# Nanobody substitutions at the surface of RsfS

The nanobody studied here covered a patch of the ribosomal silencing factor RsfS from Gammaproteobacteria. This surface comprised a largely hydrophobic face of β-strands, with acidic residues along one edge and helices and loops alongside. All structures and outcomes below were computed, so they are predictions of binding and not measurements.

Target sequence: MLREELKDFLADKADDMKAENIQIINVEGKSNVTDFMIVCTGTSKRHVASIAEHASEEVKKMGMDPLAMDGEEQGEWVILDMGTSMLHVMQEEQRELYQLEKLWG

Starting nanobody: QVQLQESGGGLVQAGGSLRLSCKASGITLSKYTMTWYRQAPGKERELVALIARKRFADTVDSVKGRFTISRDNVQNTVYLEMNNLKPEDTAVYYCNARNGSTGANYWGQGTQVTVSS

Predicted structure:
């Protein structure tokens, strides 16, 4: 899967699980960690974890291996690292608190 | 009691390097989102770098490639490696620790960085 397709696929899988306020941010040249950030909101710790788990399962079905998944035990902010794209699933409180988008804007 | 203590600031010529440290007591840094901010005279405090989770770390665009944030969980310390310093980097640098689950929000008292031309 091309990186342009992967970012859209991750957003689509987050949407499957009813993630809110899904944003795809092109961070090429603005971030040292990836090319695209997908940031979205879950309504509870369980929902946040479920969104990330679903996305992870779906990319595996497409023959890709995530580099890492971090934070799934706590469920307030889960990161799925795919290399060229990184999915951030956050509860609204943590999303507003950390305002990660300011790093890239 | 929780304390964040910044150190490593000072006066340096443009093109030079400094390493800032933020040592914590009373909390375990790995459970926190750690951020460096800076504030120049007459300006608002601005974000510089963030490190969180097990391995997520990034900086703002204006310092990209020159600054690196890192964490040593054994020493309970966060670092900001600053290379190729410019006069516009002159500011007081603050360490911040936040835990979104508990609402905890701690600030250090800051360390001055002055870059002369």
């Amino acid at each position: 899967m091309l990186r342009e397709e992967l970012k859209d696929f991750l957003a689509d899988k987050a949407d499957d699980m009813k993630a809110e306020n899904i944003q795809i941010i092109n961070v090429e040249g603005k971030s040292n960690v990836t090319d695209f950030m997908i940031v979205c909101t879950g309504t509870s710790k369980r929902h946040v974890a479920s969104i990330a788990e679903h996305a992870s399962e779906e990319v595996k079905k497409m023959g890709m291996d995530p580099l890492a998944m971090d934070g799934e035990e706590q469920g307030e902010w889960v990161i799925l690292d795919m290399g060229t794209s990184m999915l951030h699933v956050m509860q609204e409180e943590q999303r507003e608190l950390y305002q990660l988008e300011k790093l890239w804007g | 009691q929780v304390q964040l203590q910044e150190s490593g600031g000072g006066l340096v010529q443009a093109g030079g390097s400094l390493r800032l440290s933020c040592k914590a007591s009373g909390i375990t840094l790995s459970k926190y989102t750690m951020t460096w901010y800076r504030q120049a005279p007459g300006k608002e405090r601005e974000l510089v770098a963030l490190i969180a989770r097990k391995r997520f770390a990034d900086t703002v665009d204006s310092v990209k490639g020159r600054f690196t944030i890192s964490r040593d969980n054994v020493q309970n310390t966060v670092y900001l490696e600053m290379n190729n310093l410019k006069p516009e980097d002159t500011a007081v640098y603050y360490c911040n620790a936040r835990n979104g689950s508990t609402g905890a929000n701690y600030w250090g008292q800051g360390t001055q960085v002055t870059v002369s031309s």

Residues are numbered sequentially along each chain, not by an antibody scheme. In the starting model, the binder's CDR2 lay across the strands, with F56 against target W77, I79, M86, H88 and L103. CDR1 and CDR3 reached the helix bearing target Y98. Each step altered the binder and was compared with the current lead, initially this starting sequence.

## 1. Positions 53, 56 and 100

With R53→N + F56→Y + G100→Y, the modelled interface deteriorated. Y56 hydrogen-bonded to target W104, but N53 no longer reached target W77, and Y100 exchanged the glycine's backbone hydrogen bonds to target Q94 and Y98 for contact with Q74. Binder T33 also lost its bond to target Y98. No single substitution could be blamed.

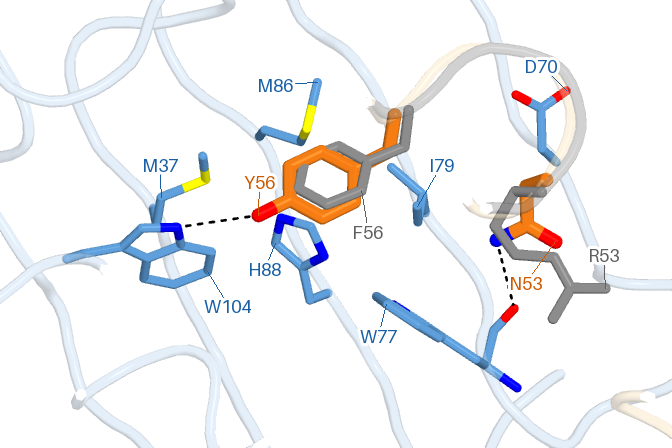
F56→Y and R53→N with target D70, W77, I79 and W104, showing old side chains in gray, new ones in orange and target residues in blue. In every panel, a dashed line is a polar contact in that particular model; the discussion ignores those that don't recur across predictions.

## 2. Positions 33, 50 and 58

Predicted affinity fell sharply with T33→Y + L50→Y + D58→L. Binder T33 and L50 had rested against target Y98, L100 and L103, while D58 had hydrogen-bonded to target S31 and W104. Leucine cannot make those bonds and the tyrosines added bulk, but the variant could not be placed reliably enough to test either explanation.

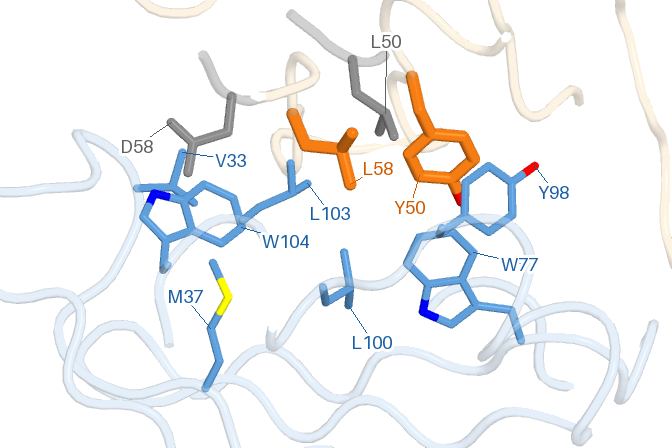
D58→L and L50→Y with target Y98, L100, L103 and W104.

## 3. Position 100

G100→N was predicted to destabilize the complex. The backbone of this CDR3 glycine had hydrogen-bonded to target Q94 and Y98, and the variant's placement was uncertain. Glycine may have allowed a close approach or loop shape that a side chain hindered.

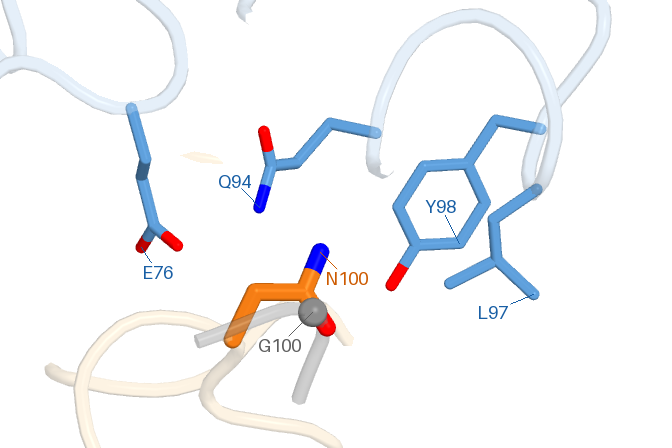
G100→N with target E76, Q94, L97 and Y98.

## 4. Position 57

A57→L lowered predicted affinity. This CDR2 alanine had only grazed target V33, and the variant gave no dependable binding geometry, so the contacts left the loss unexplained.

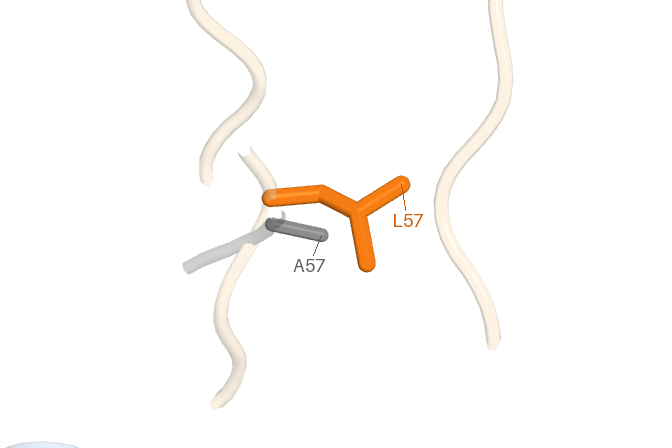
A57→L, with no target residue near enough to be drawn.

## 5. Position 53

The modelled interface improved with R53→G, and the variant became the current lead. Arginine had lain against target D70, W77 and I79, whereas glycine scarcely reached D70.

The nanobody shifted, giving up the T33 hydrogen bond to target Y98 and the contacts of framework L47 with target K102 and L103. In return, binder K54 formed a salt bridge with target D70, and binder R55 met target M86 and hydrogen-bonded to the backbone of V33. Removing a long side chain apparently let its CDR2 neighbours settle more favorably.

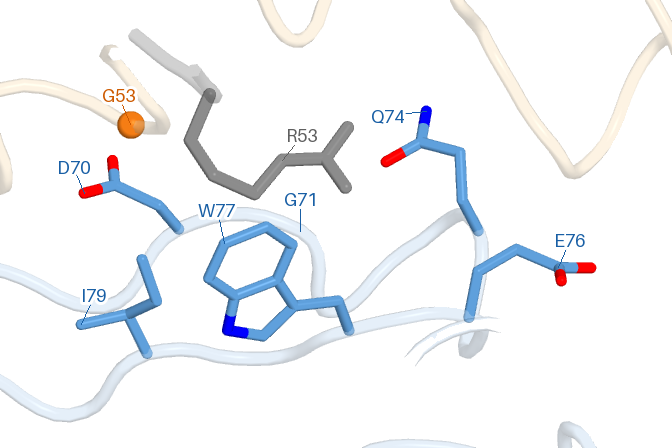
R53→G with target D70, W77 and I79.

## 6. Position 101

S101→A left predicted affinity essentially unchanged and was not retained. Serine had touched target Q74 and E76; alanine kept the former contact and bonded to E76 through its backbone. The hydroxyl of this CDR3 residue therefore seemed dispensable.

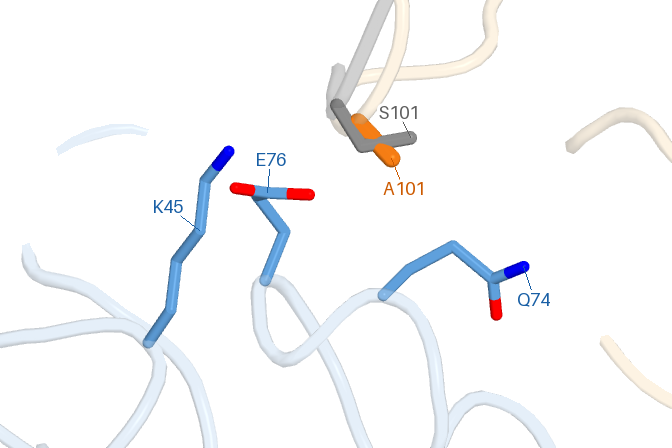
S101→A with target K45, Q74 and E76.

## 7. Positions 53, 56 and 101

The combination G53→S + F56→Y + S101→N was predicted to destabilize the complex. Each new residue made hydrogen bonds: S53 to target D70, Y56 to W104, and N101 to Q74 and E76. However, binder K54 lost its salt bridge and backbone bond to target D70, R55 lost its bond to target V33, and position 56 left target M37 and L100. The new bonds seemingly did not repay the disruption of CDR2.

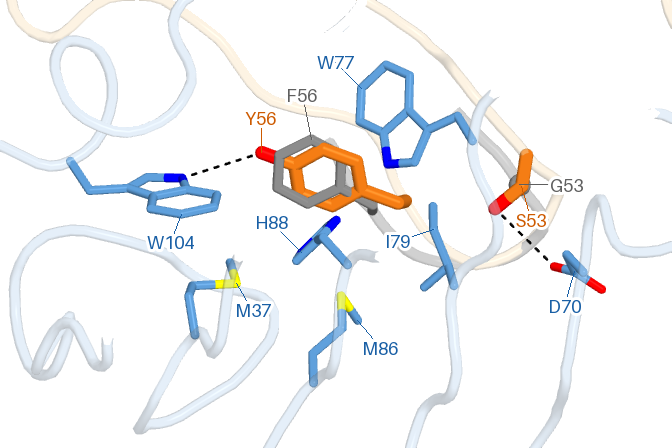
F56→Y and G53→S with target M37, D70, W77 and W104.

## 8. Positions 56, 98 and 101

The modelled interface deteriorated severely with F56→T + R98→E + S101→L. The nanobody adopted a different pose, with E98 forming a salt bridge to target K102 and L101 lying against target E93, E96 and L97. Of the phenylalanine's broad hydrophobic contact, T56 retained only target W77. That loss was a plausible cause, although it was not isolated.

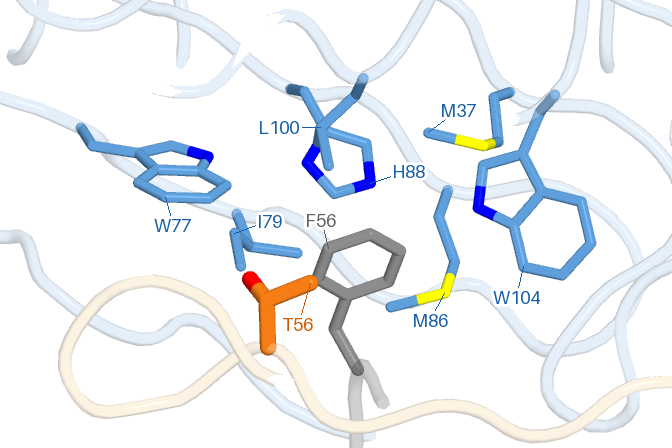
F56→T with target M37, W77, I79, H88, L100 and W104.

## 9. Positions 53, 100 and 101

G53→T + G100→H + S101→R brought a large fall in predicted affinity. The small original residues had sat near target D70, Q74, E76 and Q94. Crowding or the loss of flexible glycines may have mattered, but no credible pose emerged to show how.

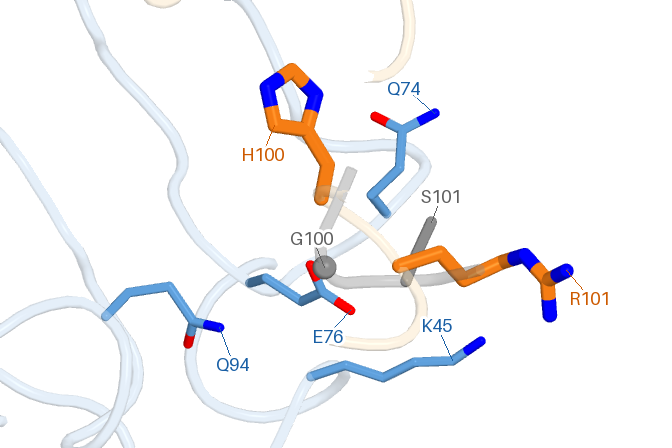
S101→R and G100→H with target K45, Q74, E76 and Q94.

## 10. Positions 33, 100 and 101

Predicted affinity fell with T33→Y + G100→R + S101→T. Y33 kept the threonine's contact with target Y98 and added packing and a hydrogen bond at target W77. R100 and T101 both touched target Q74, while position 101 left E76 and bonded through its backbone to target K45. These contacts did not clearly explain the decline, though replacing G100 had already been unfavorable alone.

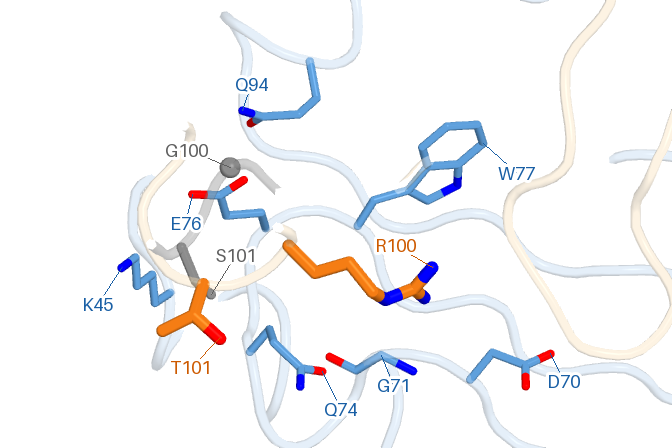
S101→T and G100→R with target K45, Q74, E76 and Q94.

## 11. Position 52

A52→F was predicted to stabilize the complex and was carried forward alongside G53. Alanine had touched only target W77, whereas phenylalanine also reached I79. The ring probably covered hydrophobic strand surface that a methyl group could not, outweighing the loss of contact between binder F56 and target M86.

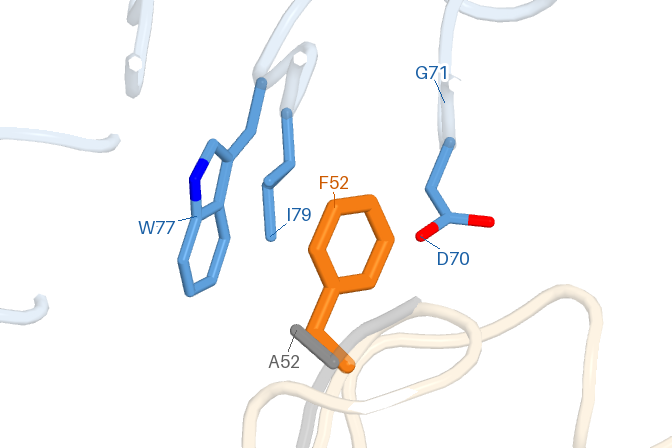
A52→F with target D70, G71, W77 and I79.

## 12. Position 54

With K54→R the modelled interface held steady, and the current lead kept its lysine. Arginine preserved the salt bridge and backbone hydrogen bond to target D70 and additionally touched A68. Either positive side chain appeared to suit this acidic edge.

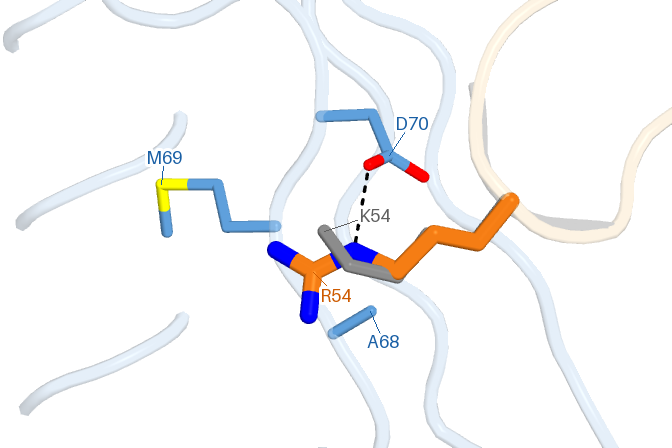
K54→R with target A68, M69 and D70.

## 13. Position 56

The modelled interface deteriorated with F56→M. Methionine kept the contacts with target M37, W77, I79, H88 and W104 but lost L100. Elsewhere, binder D58 regained its bond to target S31, and binder V60 touched L103. A flexible chain presumably filled this partly aromatic site less well than a flat, rigid ring.

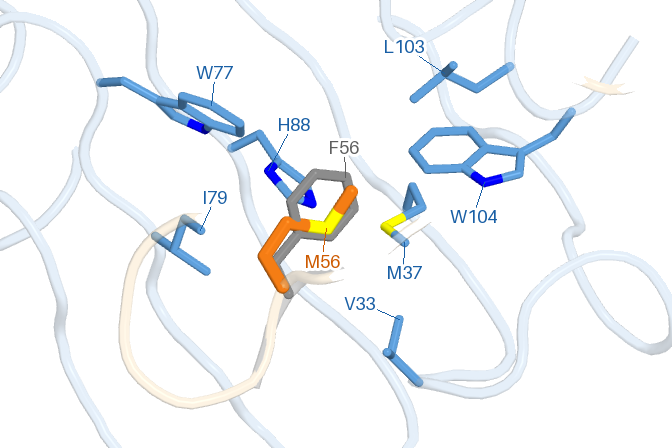
F56→M with target M37, W77, I79, H88 and W104.

## 14. Position 59

T59→M was predicted to destabilize the complex substantially. Both residues made only glancing contact with target L103, so the interface offered no explanation. An effect on the nanobody's own structure at the end of CDR2 remained possible.

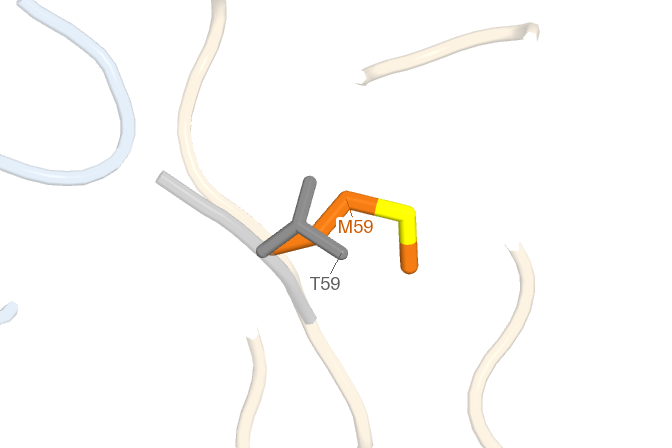
T59→M, with no target residue close enough to appear.

## 15. Position 58

Predicted affinity fell steeply with D58→Y. Tyrosine lay against target L100, L103 and W104 and hydrogen-bonded to the backbone of target Y98. However, the aspartate's bond to W104 disappeared, as did that from binder framework K64 to the backbone of target L103. Added hydrophobic contact seemed a poor exchange for these polar links.

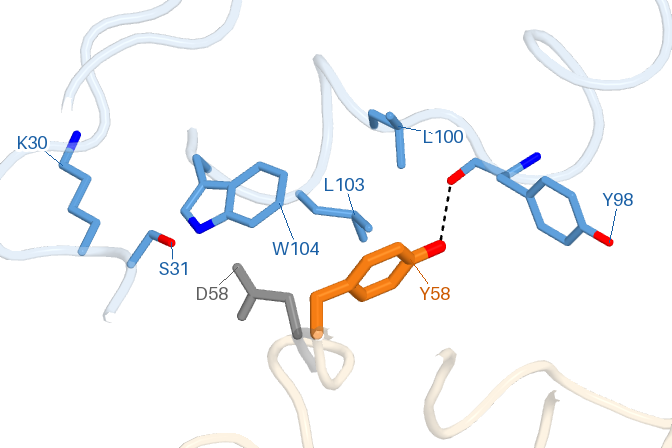
D58→Y with target S31, Y98, L100, L103 and W104.

## 16. Position 35

T35→H caused a large deterioration of the modelled interface. Threonine had been only marginally in contact with target Y98, whereas histidine pressed against it and formed a hydrogen bond. Binder V60 and K64 gained contacts too, but F56 lost target W104 and K64 lost its bond to target L103. The larger CDR1 residue may have nudged the nanobody off more valuable interactions.

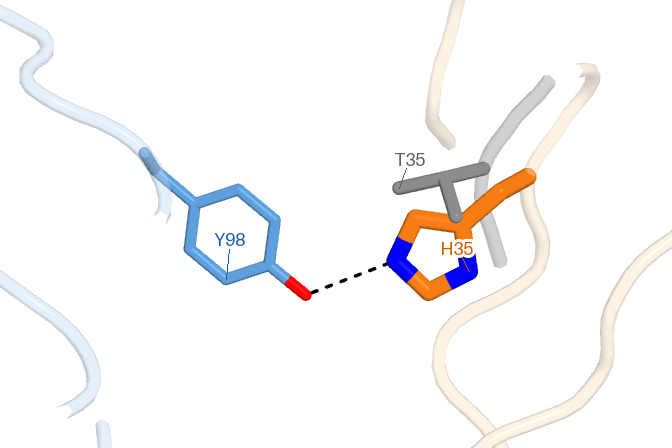
T35→H with target Y98.

## 17. Positions 54, 58 and 99

Predicted affinity rose with K54→R + D58→E + N99→Q, and all three entered the current lead. R54 kept the interactions with target D70 and added A68. E58 hydrogen-bonded to and rested against both target S31 and W104, where aspartate had bonded only to W104. Q99 made fuller contact with target Q74 than asparagine had, and binder F52 gained target G71.

Because K54→R alone had been neutral, the gain probably involved the longer reach of E58, Q99 or both, but their contributions were not separated.

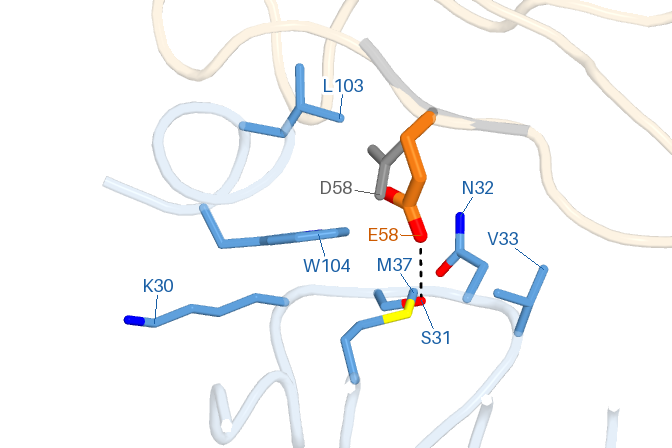
D58→E with target S31, V33, L103 and W104.

## 18. Position 56

F56→K was predicted to destabilize the complex severely, and the current lead was kept. Phenylalanine had nestled among target M37, W77, I79, H88, L100 and W104. The variant could not be positioned with confidence, but burying a charge in such a nonpolar site would be expected to be costly.

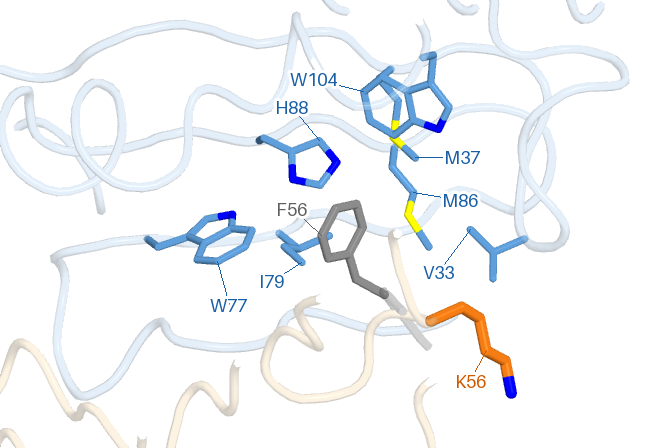
F56→K, with the variant laid onto the earlier design's pose, beside target M37, W77, I79, H88 and W104.

## The resulting design and its interface

The best design overall came from step 17 and carried A52→F + R53→G + K54→R + D58→E + N99→Q. Its interface was modelled with confidence, and its predicted affinity was far above that of the starting nanobody.

Final nanobody: QVQLQESGGGLVQAGGSLRLSCKASGITLSKYTMTWYRQAPGKERELVALIFGRRFAETVDSVKGRFTISRDNVQNTVYLEMNNLKPEDTAVYYCNARQGSTGANYWGQGTQVTVSS

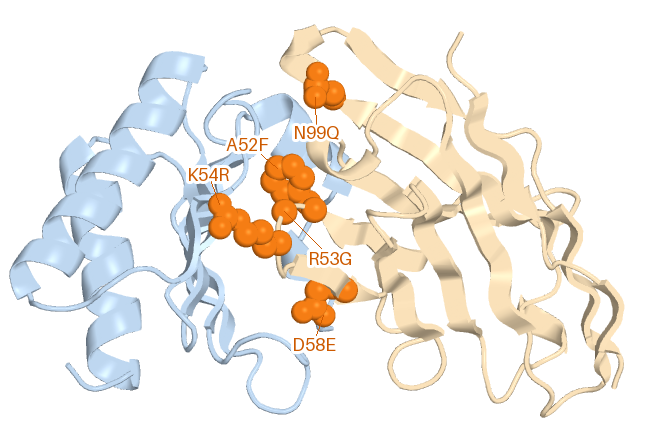
The whole final complex, with the target in pale blue, the binder in pale orange and side chains that differ from the start as orange spheres.

The predictions favored an interface carried by CDR2, with phenylalanines at binder positions 52 and 56 covering the hydrophobic surface around target W77 and I79. At position 56, methionine and lysine were each unfavorable alone, and tyrosine and threonine appeared only in poorer combinations. Glycine was preferred at position 53, apparently because it let the loop settle.

Around this core, the models favored matched polar groups. Lysine or arginine at binder position 54 paired with target D70, while R55 bonded to the backbone of target V33 and formed a salt bridge with D81. An acidic residue at position 58 engaged target W104, with glutamate also reaching S31, and framework K64 held the backbone of target L103. In CDR3, the best design placed Q99 against target Q74 and kept small residues beside target E76: glycine at position 100 and serine at 101, where alanine was also tolerated.

The predictions argued against replacing binder G100, putting a charge at position 56, or introducing bulk such as histidine at 35, leucine at 57, tyrosine at 58 or methionine at 59. New contacts generally did not help when they came at the expense of the aromatic core or the polar links around it.